Substitutions in an antibody Fv against an archaeal MoaD/ThiS family protein

Target, a MoaD/ThiS family protein from Archaea: MLVKVRAFAQFREILGKEMDMNIPEGSTVLSLLRSIGASSPAFREQAFAGSGGPNDYILLMINRKRIDPLNDLSILLNEGDELAIFPPVAGG

Starting Fv, numbered sequentially along each chain: VH: EVQLVESGGGLVQPGGSLRLSCAASGFTNTDLVVHWVRQAPGKGLEWVARIDPKYQIMRYADSVKGRFTISADTSKNTAYLQMNSLRAEDTAVYYCARNFEVDDEEVYAMGYWGQGTLVTVSS VL: DIQMTQSPSSLSASVGDRVTITCRASQDLYLSGRNLLAWYQQKPGKAPKLLIYWASSLHSGVPSRFSGSGSGTDFTLTISSLQPEDFATYYCQQNKNIPDTFGQGTKVEIK

Backbone model:
């Protein structure tokens, strides 16, 4: 199934503005993010905590709806979905 | 031993379509990234698209987004560039190129190149 | 996008000359211990050929008269003693950020 991934702010410099991914049916947000991290060491370095999942601070959206990076990473992706990835907001 | 061979170029009218193929042989690692690079007559090199066959991640230059689609069939060790809505400015020699390995590390530089295939978009 | 600017656009040189070509990136190309910069040679009617990767590593089969140097944003390709087969166009390319941009090229001609 085909999905689109859009990157913002400093992730745009690392990943480009957007990429298309042809992923297996049954793919989750987490498996998608792990694939991007495996293909881009720079993204992995900035976006993941150690060898585990993504940092808590990353803002994620599916089809313009914000998702919770702690609880929603098991959401299944569908054909034509658009995932947006934003870096953490600097907060004090 | 290691070869990349492009095919599918030709003469086409504006608005038409072509499908380019890049057949690879002699590679032990079929997961290496494949690129398409084009060169208009008398001009420099322009990166067009790439695909990471392992993760099926596709990237495009802004000038071709929405019109071109890159794909790969790892069972045939072949990459494709589907070109739709062709314009005169797409006229170029199209090269496929592939990353290489040093000490089991994939190097993001185009270590292997095909001979190129000419695409001419003209009335 | 990272812009890649080569200097000069062309040069004339004689066999045996030392030739230097510069490449400047609009952003730092250093990532994870590597400067992600490559150099290619292209002769008329032929596909490009990789010379240098990671800014200074010589690709297999490339003569040792070719060398790359530099880091960050400023890079140099040097041909220590120009040979007849080295008259060609040379391109730098960054591989850090999508899109994988090329420099505009430097043509090395017979004086």
């Amino acid at each position: 199934m085909l999905v689109k991934v859009r990157a913002f702010a400093q992730f745009r410099e690392i990943l480009g503005k957007e990429m298309d991914m042809n992923i297996p049916e049954g793919s989750t947000v987490l498996s998608l993010l792990r694939s991007i991290g495996a293909s881009s060491p720079a993204f992995r370095e900035q976006a993941f905590a150690g060898s585990g999942g993504p940092n808590d601070y990353i803002l994620l959206m599916i089809n313009r709806k914000r998702i919770d990076p702690l609880n929603d990473l098991s959401i299944l992706l569908n054909e034509g979905d658009e995932l947006a990835i934003f870096p953490p907001v600097a907060g004090g | 031993e290691v070869q990349l061979v492009e095919s599918g170029g030709g003469l086409v009218q504006p608005g038409g379509s072509l499908r380019l193929s890049c057949a690879a042989s002699g590679f032990t690692n079929t997961d290496l990234v494949v690129h398409w690079v084009r060169q208009a007559p008398g001009k420099g090199l322009e990166w067009v698209a790439r695909i990471d066959p392992k993760y099926q991640i596709m990237r495009y230059a802004d000038s071709v987004k929405g019109r071109f689609t890159i794909s790969a069939d790892t069972s045939k060790n072949t990459a494709y560039l589907q070109m739709n809505s062709l314009r005169a400015e797409d006229t170029a020699v199209y090269y496929c190129a592939r990353n290489f390995e040093v000490d089991d590390e994939e190097v993001y530089a185009m270590g292997y190149w095909g001979q190129g295939t000419l695409v001419t978009v003209s009335s | 996008d990272i812009q890649m600017t080569q200097s000069p656009s062309s040069l004339s040189a004689s066999v045996g000359d030392r030739v230097t070509i510069t490449c400047r990136a609009s952003q730092d190309l250093y990532l994870s211990g590597r400067n992600l910069l490559a150099w290619y040679q292209q002769k008329p009617g032929k596909a490009p050929k990789l010379l240098i990767y990671w800014a200074s590593s010589l690709h297999s089969g490339v003569p040792s008269r070719f060398s790359g140097s530099g880091s960050g944003t400023d890079f140099t390709l040097t041909i220590s003693s120009l040979q007849p087969e080295d008259f060609a166009t040379y391109y730098c390319q960054q591989n850090k950020n999508i899109p994988d941009t090329f420099g505009q090229g430097t043509k090395v001609e017979i004086k």

All structures and effects on binding described here are computed, and none has been tested by experiment.

Step 1. VH R59L + VL L31P is computed to be unfavorable. In the starting design, Arg59 of CDR-H2 hydrogen-bonds to the backbone of target Leu15 and rests against target Met19, while Leu31 of CDR-L1 meets target Ala42. The variant has no reliable placement on the target. Leucine cannot donate a side-chain hydrogen bond, and proline restricts a loop's backbone, so either could be responsible.

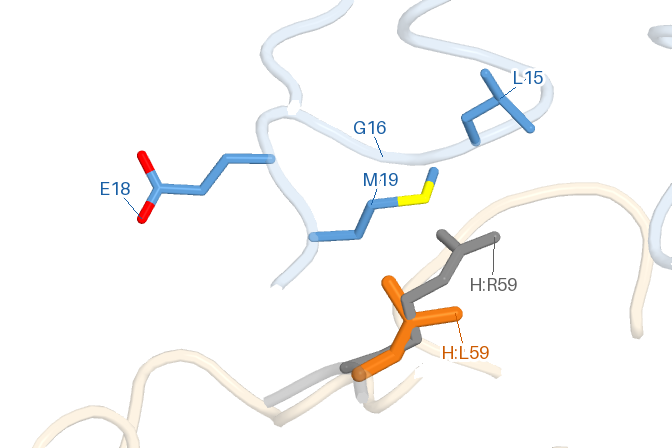
VH R59L beside target Leu15, Gly16, Glu18 and Met19, with the old side chain gray, the new one orange and target residues blue. In every panel, a dashed line is a polar contact in that particular model; only those that persist from model to model count as bonds in the text.

Step 2. With VH Y55R + VL L31F, the modelled interface deteriorates sharply. Tyr55 of CDR-H2 lies against Ser35, Ala38 and Ser39, small residues on a target helix. Arginine trades its flat ring for a flexible, charged chain, while phenylalanine adds bulk near target Ala42. The resulting pose is too uncertain to show which matters more.

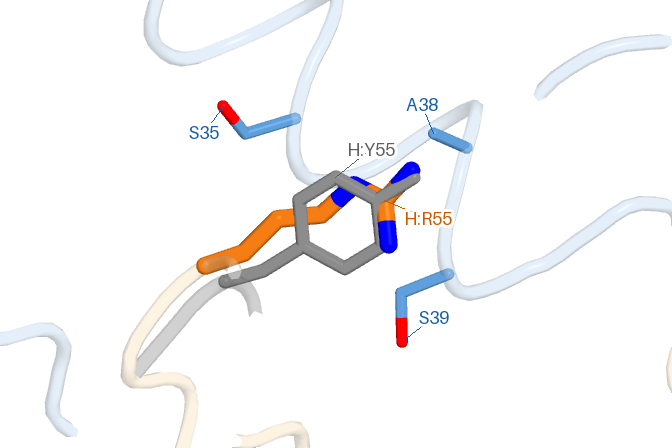
VH Y55R with target Ser35, Ala38 and Ser39.

Step 3. VH I57L is predicted to be highly damaging. Ile57 of CDR-H2 nestles against Met19 and Met21 on a target strand, and with leucine the complex cannot be modelled with confidence. The two side chains are equally large and similarly hydrophobic, which points to shape. Isoleucine branches closer to the backbone, a feature that suits extended strands and may also fit it to the methionines.

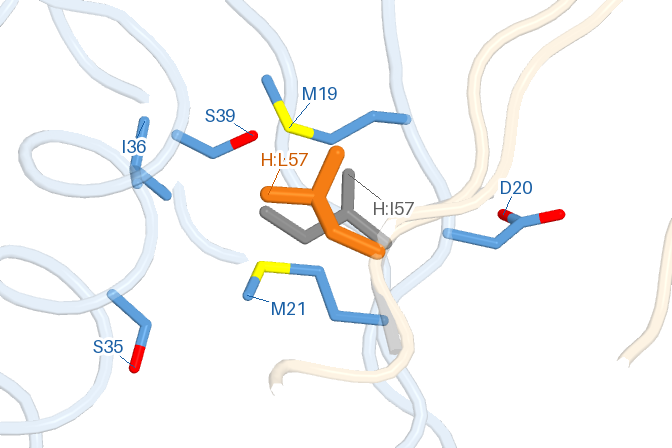
VH I57L among target Met19, Asp20, Met21, Ser35, Ile36 and Ser39.

Step 4. VH Y55I + VH M58L comes out far behind in the prediction. It removes the ring from the target helix and also alters Met58, which contacts target Asp20 and forms a backbone-to-backbone hydrogen bond with it. Leucine could in principle keep that bond, but no dependable pose emerges, and the two effects cannot be separated.

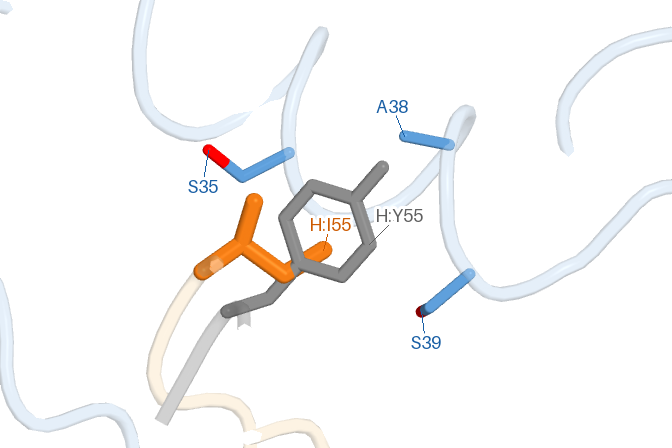
VH Y55I with target Ser35, Ala38 and Ser39.

Step 5. VH Y108D + VL I98F is predicted to bind more tightly and becomes the incumbent. Tyr108 of CDR-H3 only grazes target Ser39, and aspartate there makes no lasting contact. In CDR-L3, Ile98 sits against target Leu15, whereas phenylalanine just brushes Leu15 and Gly16. These lighter contacts do not explain the gain, and neither substitution can be credited alone.

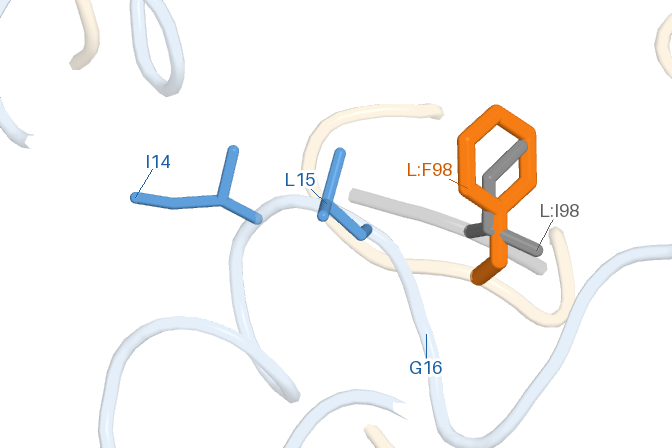
VL I98F beside target Ile14, Leu15 and Gly16.

Step 6. VH Y55H is computed to be unfavorable. Histidine keeps the contacts with target Ala38 and Ser39 that tyrosine makes in the incumbent, and VH Asp52 even gains a hydrogen bond to Ser39. The smaller, more polar ring may cover the helix less well, at a cost that the extra bond does not repay.

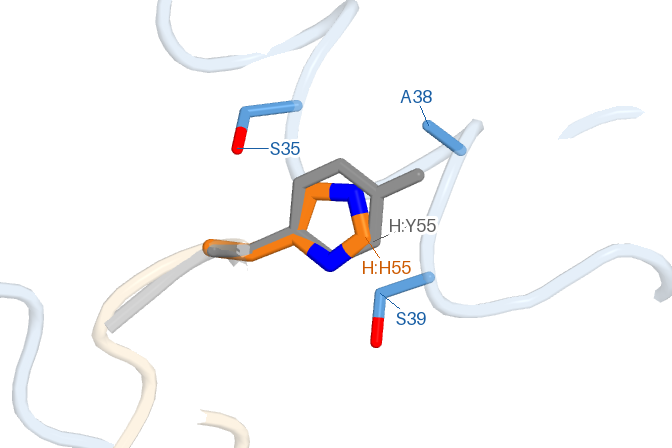
VH Y55H with target Ser35, Ala38 and Ser39.

Step 7. The modelled interface improves with VL F98G, which is carried forward. The ring's faint contacts with target Leu15 and Gly16 give way to equally faint ones with Gly16 and Lys17, and neighboring VL Asn97 now settles against Gly16. In this version of the loop the ring apparently contributes little, and glycine's flexibility may let the backbone approach the target.

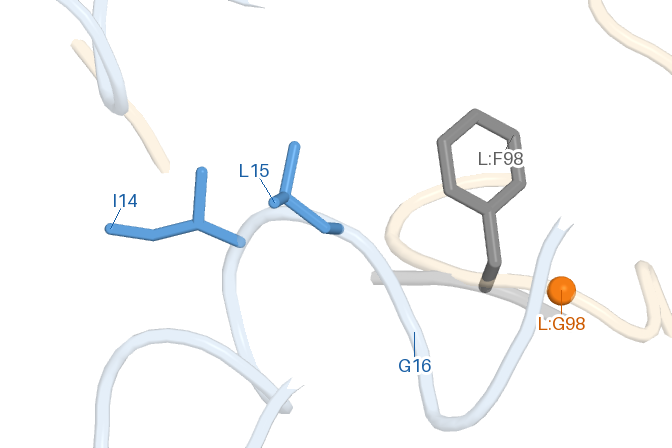
VL F98G beside target Ile14, Leu15 and Gly16.

Step 8. VL G98F + VL P99V comes out ahead in the prediction and takes over as incumbent. Where glycine made only glancing contact, the restored Phe98 presses against target Leu15 and Ser40. Val99 lightly touches target Gly16, while proline had no steady partner. VL Asn97 gains a backbone-to-backbone hydrogen bond with Gly16, VL Leu31 reaches target Ile14, and VH Tyr55 regains target Ser35. This design differs from that of step 5 only by P99V, so valine is the better partner for Phe98. Removing proline's constraint plausibly lets the loop seat the ring and form the backbone bond together.

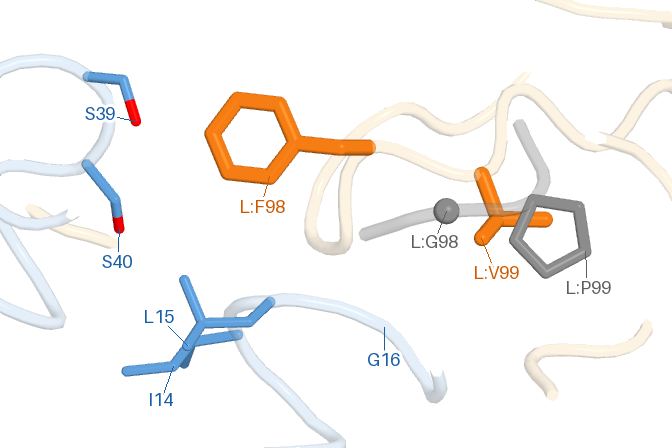
VL G98F + VL P99V with target Ile14, Leu15, Gly16, Ser39 and Ser40, the earlier binder superimposed on the new pose.

Step 9. VH Y55R + VL L31F, now applied to the current incumbent, is predicted to bind much more weakly. The Fv adopts another pose altogether. Arg55 leaves the helix for target Ile62 and Ile75 and forms a salt bridge with target Asp81. Phe31 meets target Leu59, Met61 and Arg66 in place of Ile14 and Ala42. Attractive as these contacts look, they come with the loss of the original fit.

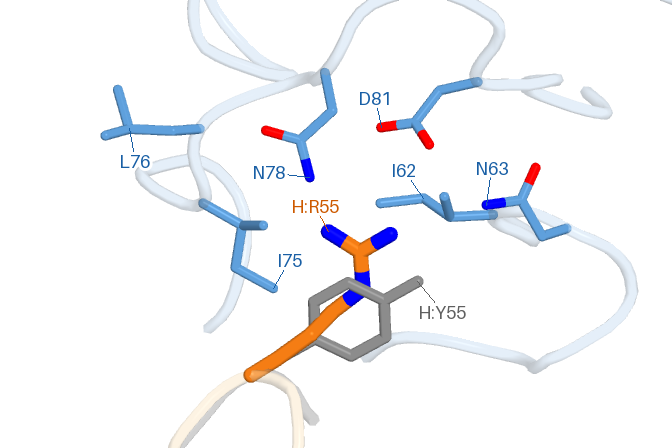
VH Y55R near target Ile62, Ile75 and Asp81, the earlier binder superimposed on the new pose.

Step 10. VH Y55K is computed to be strongly unfavorable. Lysine still reaches target Ala38 and Ser39 but loses Ser35. These residues offer no opposite charge, so the likely cost is twofold: a broad ring is lost, and a positive charge sits beside a neutral patch.

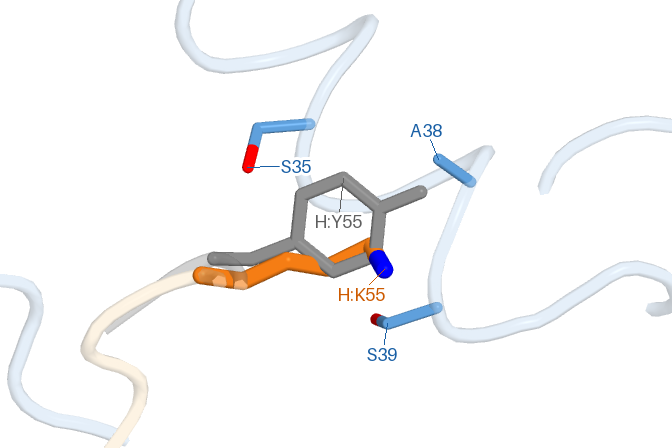
VH Y55K with target Ser35, Ala38 and Ser39.

Step 11. VH R59K + VL F98H falls behind the incumbent in the prediction. Lys59 preserves both the hydrogen bond to the target Leu15 backbone and the contact with Met19. His98, however, gives up phenylalanine's hold on Leu15 and only skims target Ser39 and Ser40, while VH Asp52 gains a hydrogen bond to Ser39. Lost hydrophobic packing is the more visible cause, though lysine may share the blame.

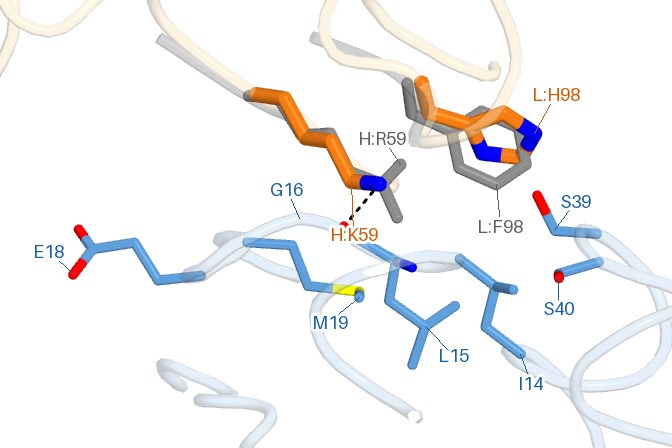
VH R59K + VL F98H with target Leu15, Met19, Ser39 and Ser40.

Step 12. Under VH Y55F + VH M58W, the modelled interface deteriorates severely. The pose shifts, leaving Phe55 against target Ile75 and away from the helix. Trp58 has no stable contact, so the backbone bond to target Asp20 is gone. Tryptophan's bulk may disrupt the strand pairing, and the result therefore cannot show whether tyrosine's hydroxyl is needed.

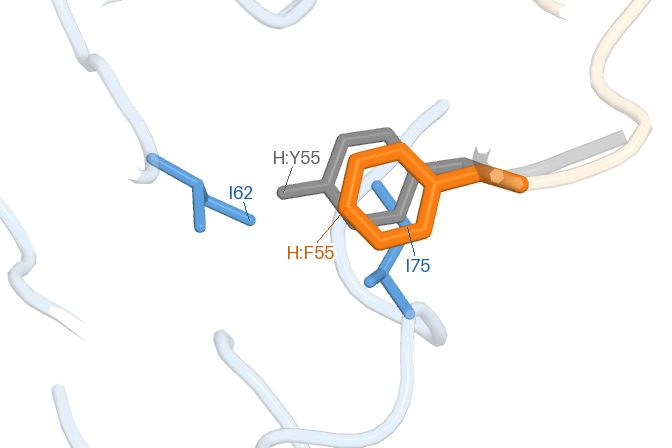
VH Y55F with target Ile62 and Ile75, the earlier binder superimposed on the new pose.

Step 13. VH D52E is predicted to be damaging. Asp52 of CDR-H2 scarcely reaches target Ser39, while the longer glutamate hydrogen-bonds to it, and VH Arg59 gains a bond to the target Glu18 backbone. Yet VH Tyr55 loses target Ser35, and VL Leu31 loses both Ile14 and Ala42. The added length seems to nudge the Fv, buying hydrogen bonds at the expense of packing.

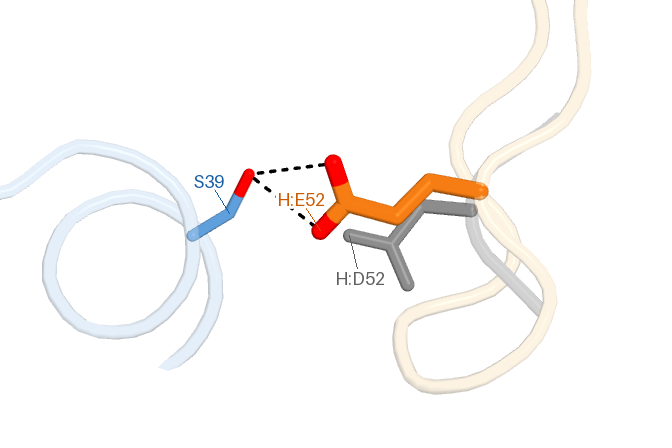
VH D52E with target Ser39.

Step 14. VH Y55M is predicted to bind more weakly. Methionine keeps tyrosine's contacts with target Ser35 and Ala38 but misses Ser39. Hydrophobic character alone appears insufficient. Taken with histidine and lysine, this suggests that the helix is best covered by a broad, uncharged ring.

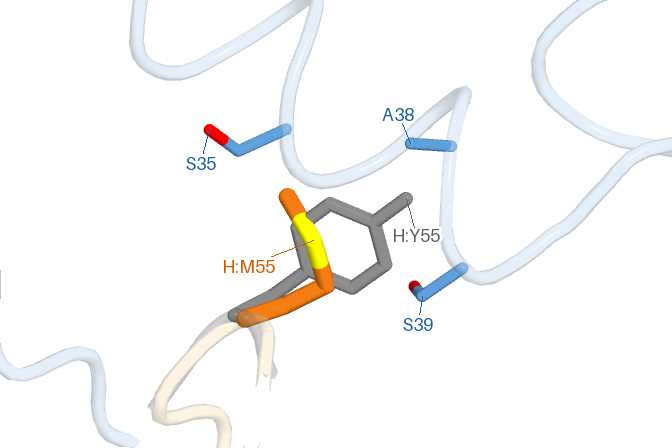
VH Y55M with target Ser35, Ala38 and Ser39.

Step 15. VH M58Y + VL K96S is computed to be very unfavorable, and the Fv docks differently. Tyr58 holds no steady contact, forfeiting Met58's pairing with target Asp20. In CDR-L3, Lys96 only grazes target Glu13 and Ile14, whereas Ser96 makes a backbone hydrogen bond with target Arg66. An aromatic residue at VH 58 again accompanies a displaced pose, but again it is not the only substitution.

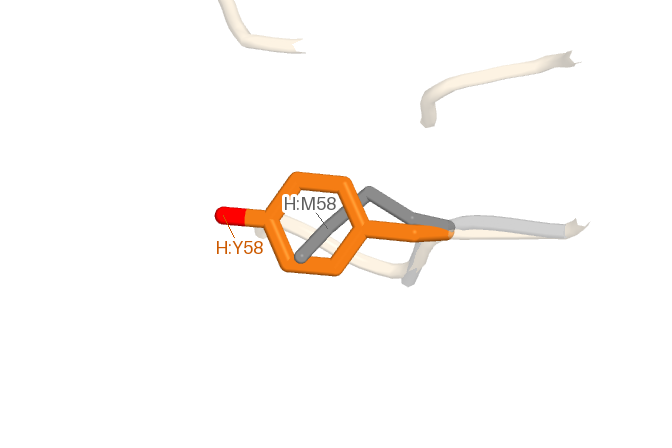
VH M58Y, the earlier binder superimposed on the new pose, with no target residue near enough to draw.

The best design overall is the incumbent from step 8, which carries VH Y108D + VL I98F + VL P99V. Its interface is modelled with confidence, and it is predicted to bind far more tightly than the starting Fv.

Final Fv: VH: EVQLVESGGGLVQPGGSLRLSCAASGFTNTDLVVHWVRQAPGKGLEWVARIDPKYQIMRYADSVKGRFTISADTSKNTAYLQMNSLRAEDTAVYYCARNFEVDDEEVDAMGYWGQGTLVTVSS VL: DIQMTQSPSSLSASVGDRVTITCRASQDLYLSGRNLLAWYQQKPGKAPKLLIYWASSLHSGVPSRFSGSGSGTDFTLTISSLQPEDFATYYCQQNKNFVDTFGQGTKVEIK

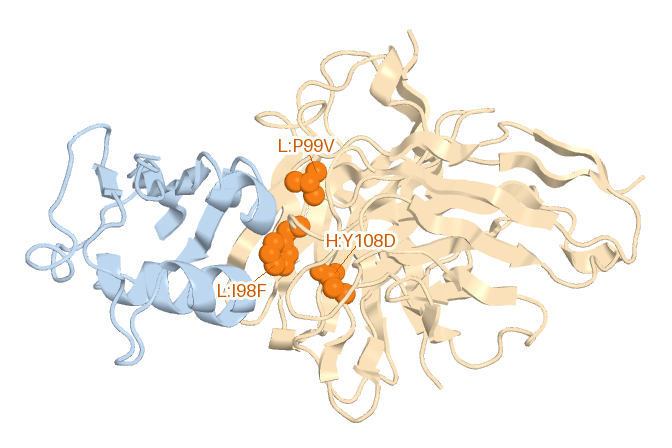
The whole final complex, with the target pale blue, the binder pale orange and side chains that differ from the start as orange spheres.

Against this target, the predictions favor a CDR-H2 that runs along the strand from Glu18 to Asn22. VH Gln56 and Met58 pair their backbones with target Asn22 and Asp20, and isoleucine at VH 57 fits target Met19 and Met21. VH 59 appears to suit a long hydrogen-bond donor, such as arginine, that reaches the target Leu15 backbone. On the helix, tyrosine is the preferred residue at VH 55, with the short aspartate kept at VH 52.

In VL, the predictions favor leucine at 31 against target Ile14 and Ala42, and phenylalanine at 98 against Leu15 and Ser40. Valine in place of proline at 99 accompanies that fit and the backbone bond from Asn97 to target Gly16.

They argue against a positive charge or a smaller side chain at VH 55, against even leucine at VH 57, and against pursuing a hydrogen bond to target Ser39 at the cost of packing. Aromatic residues at VH 58 and replacements of VL Leu31 also look risky, although these appear only in paired substitutions.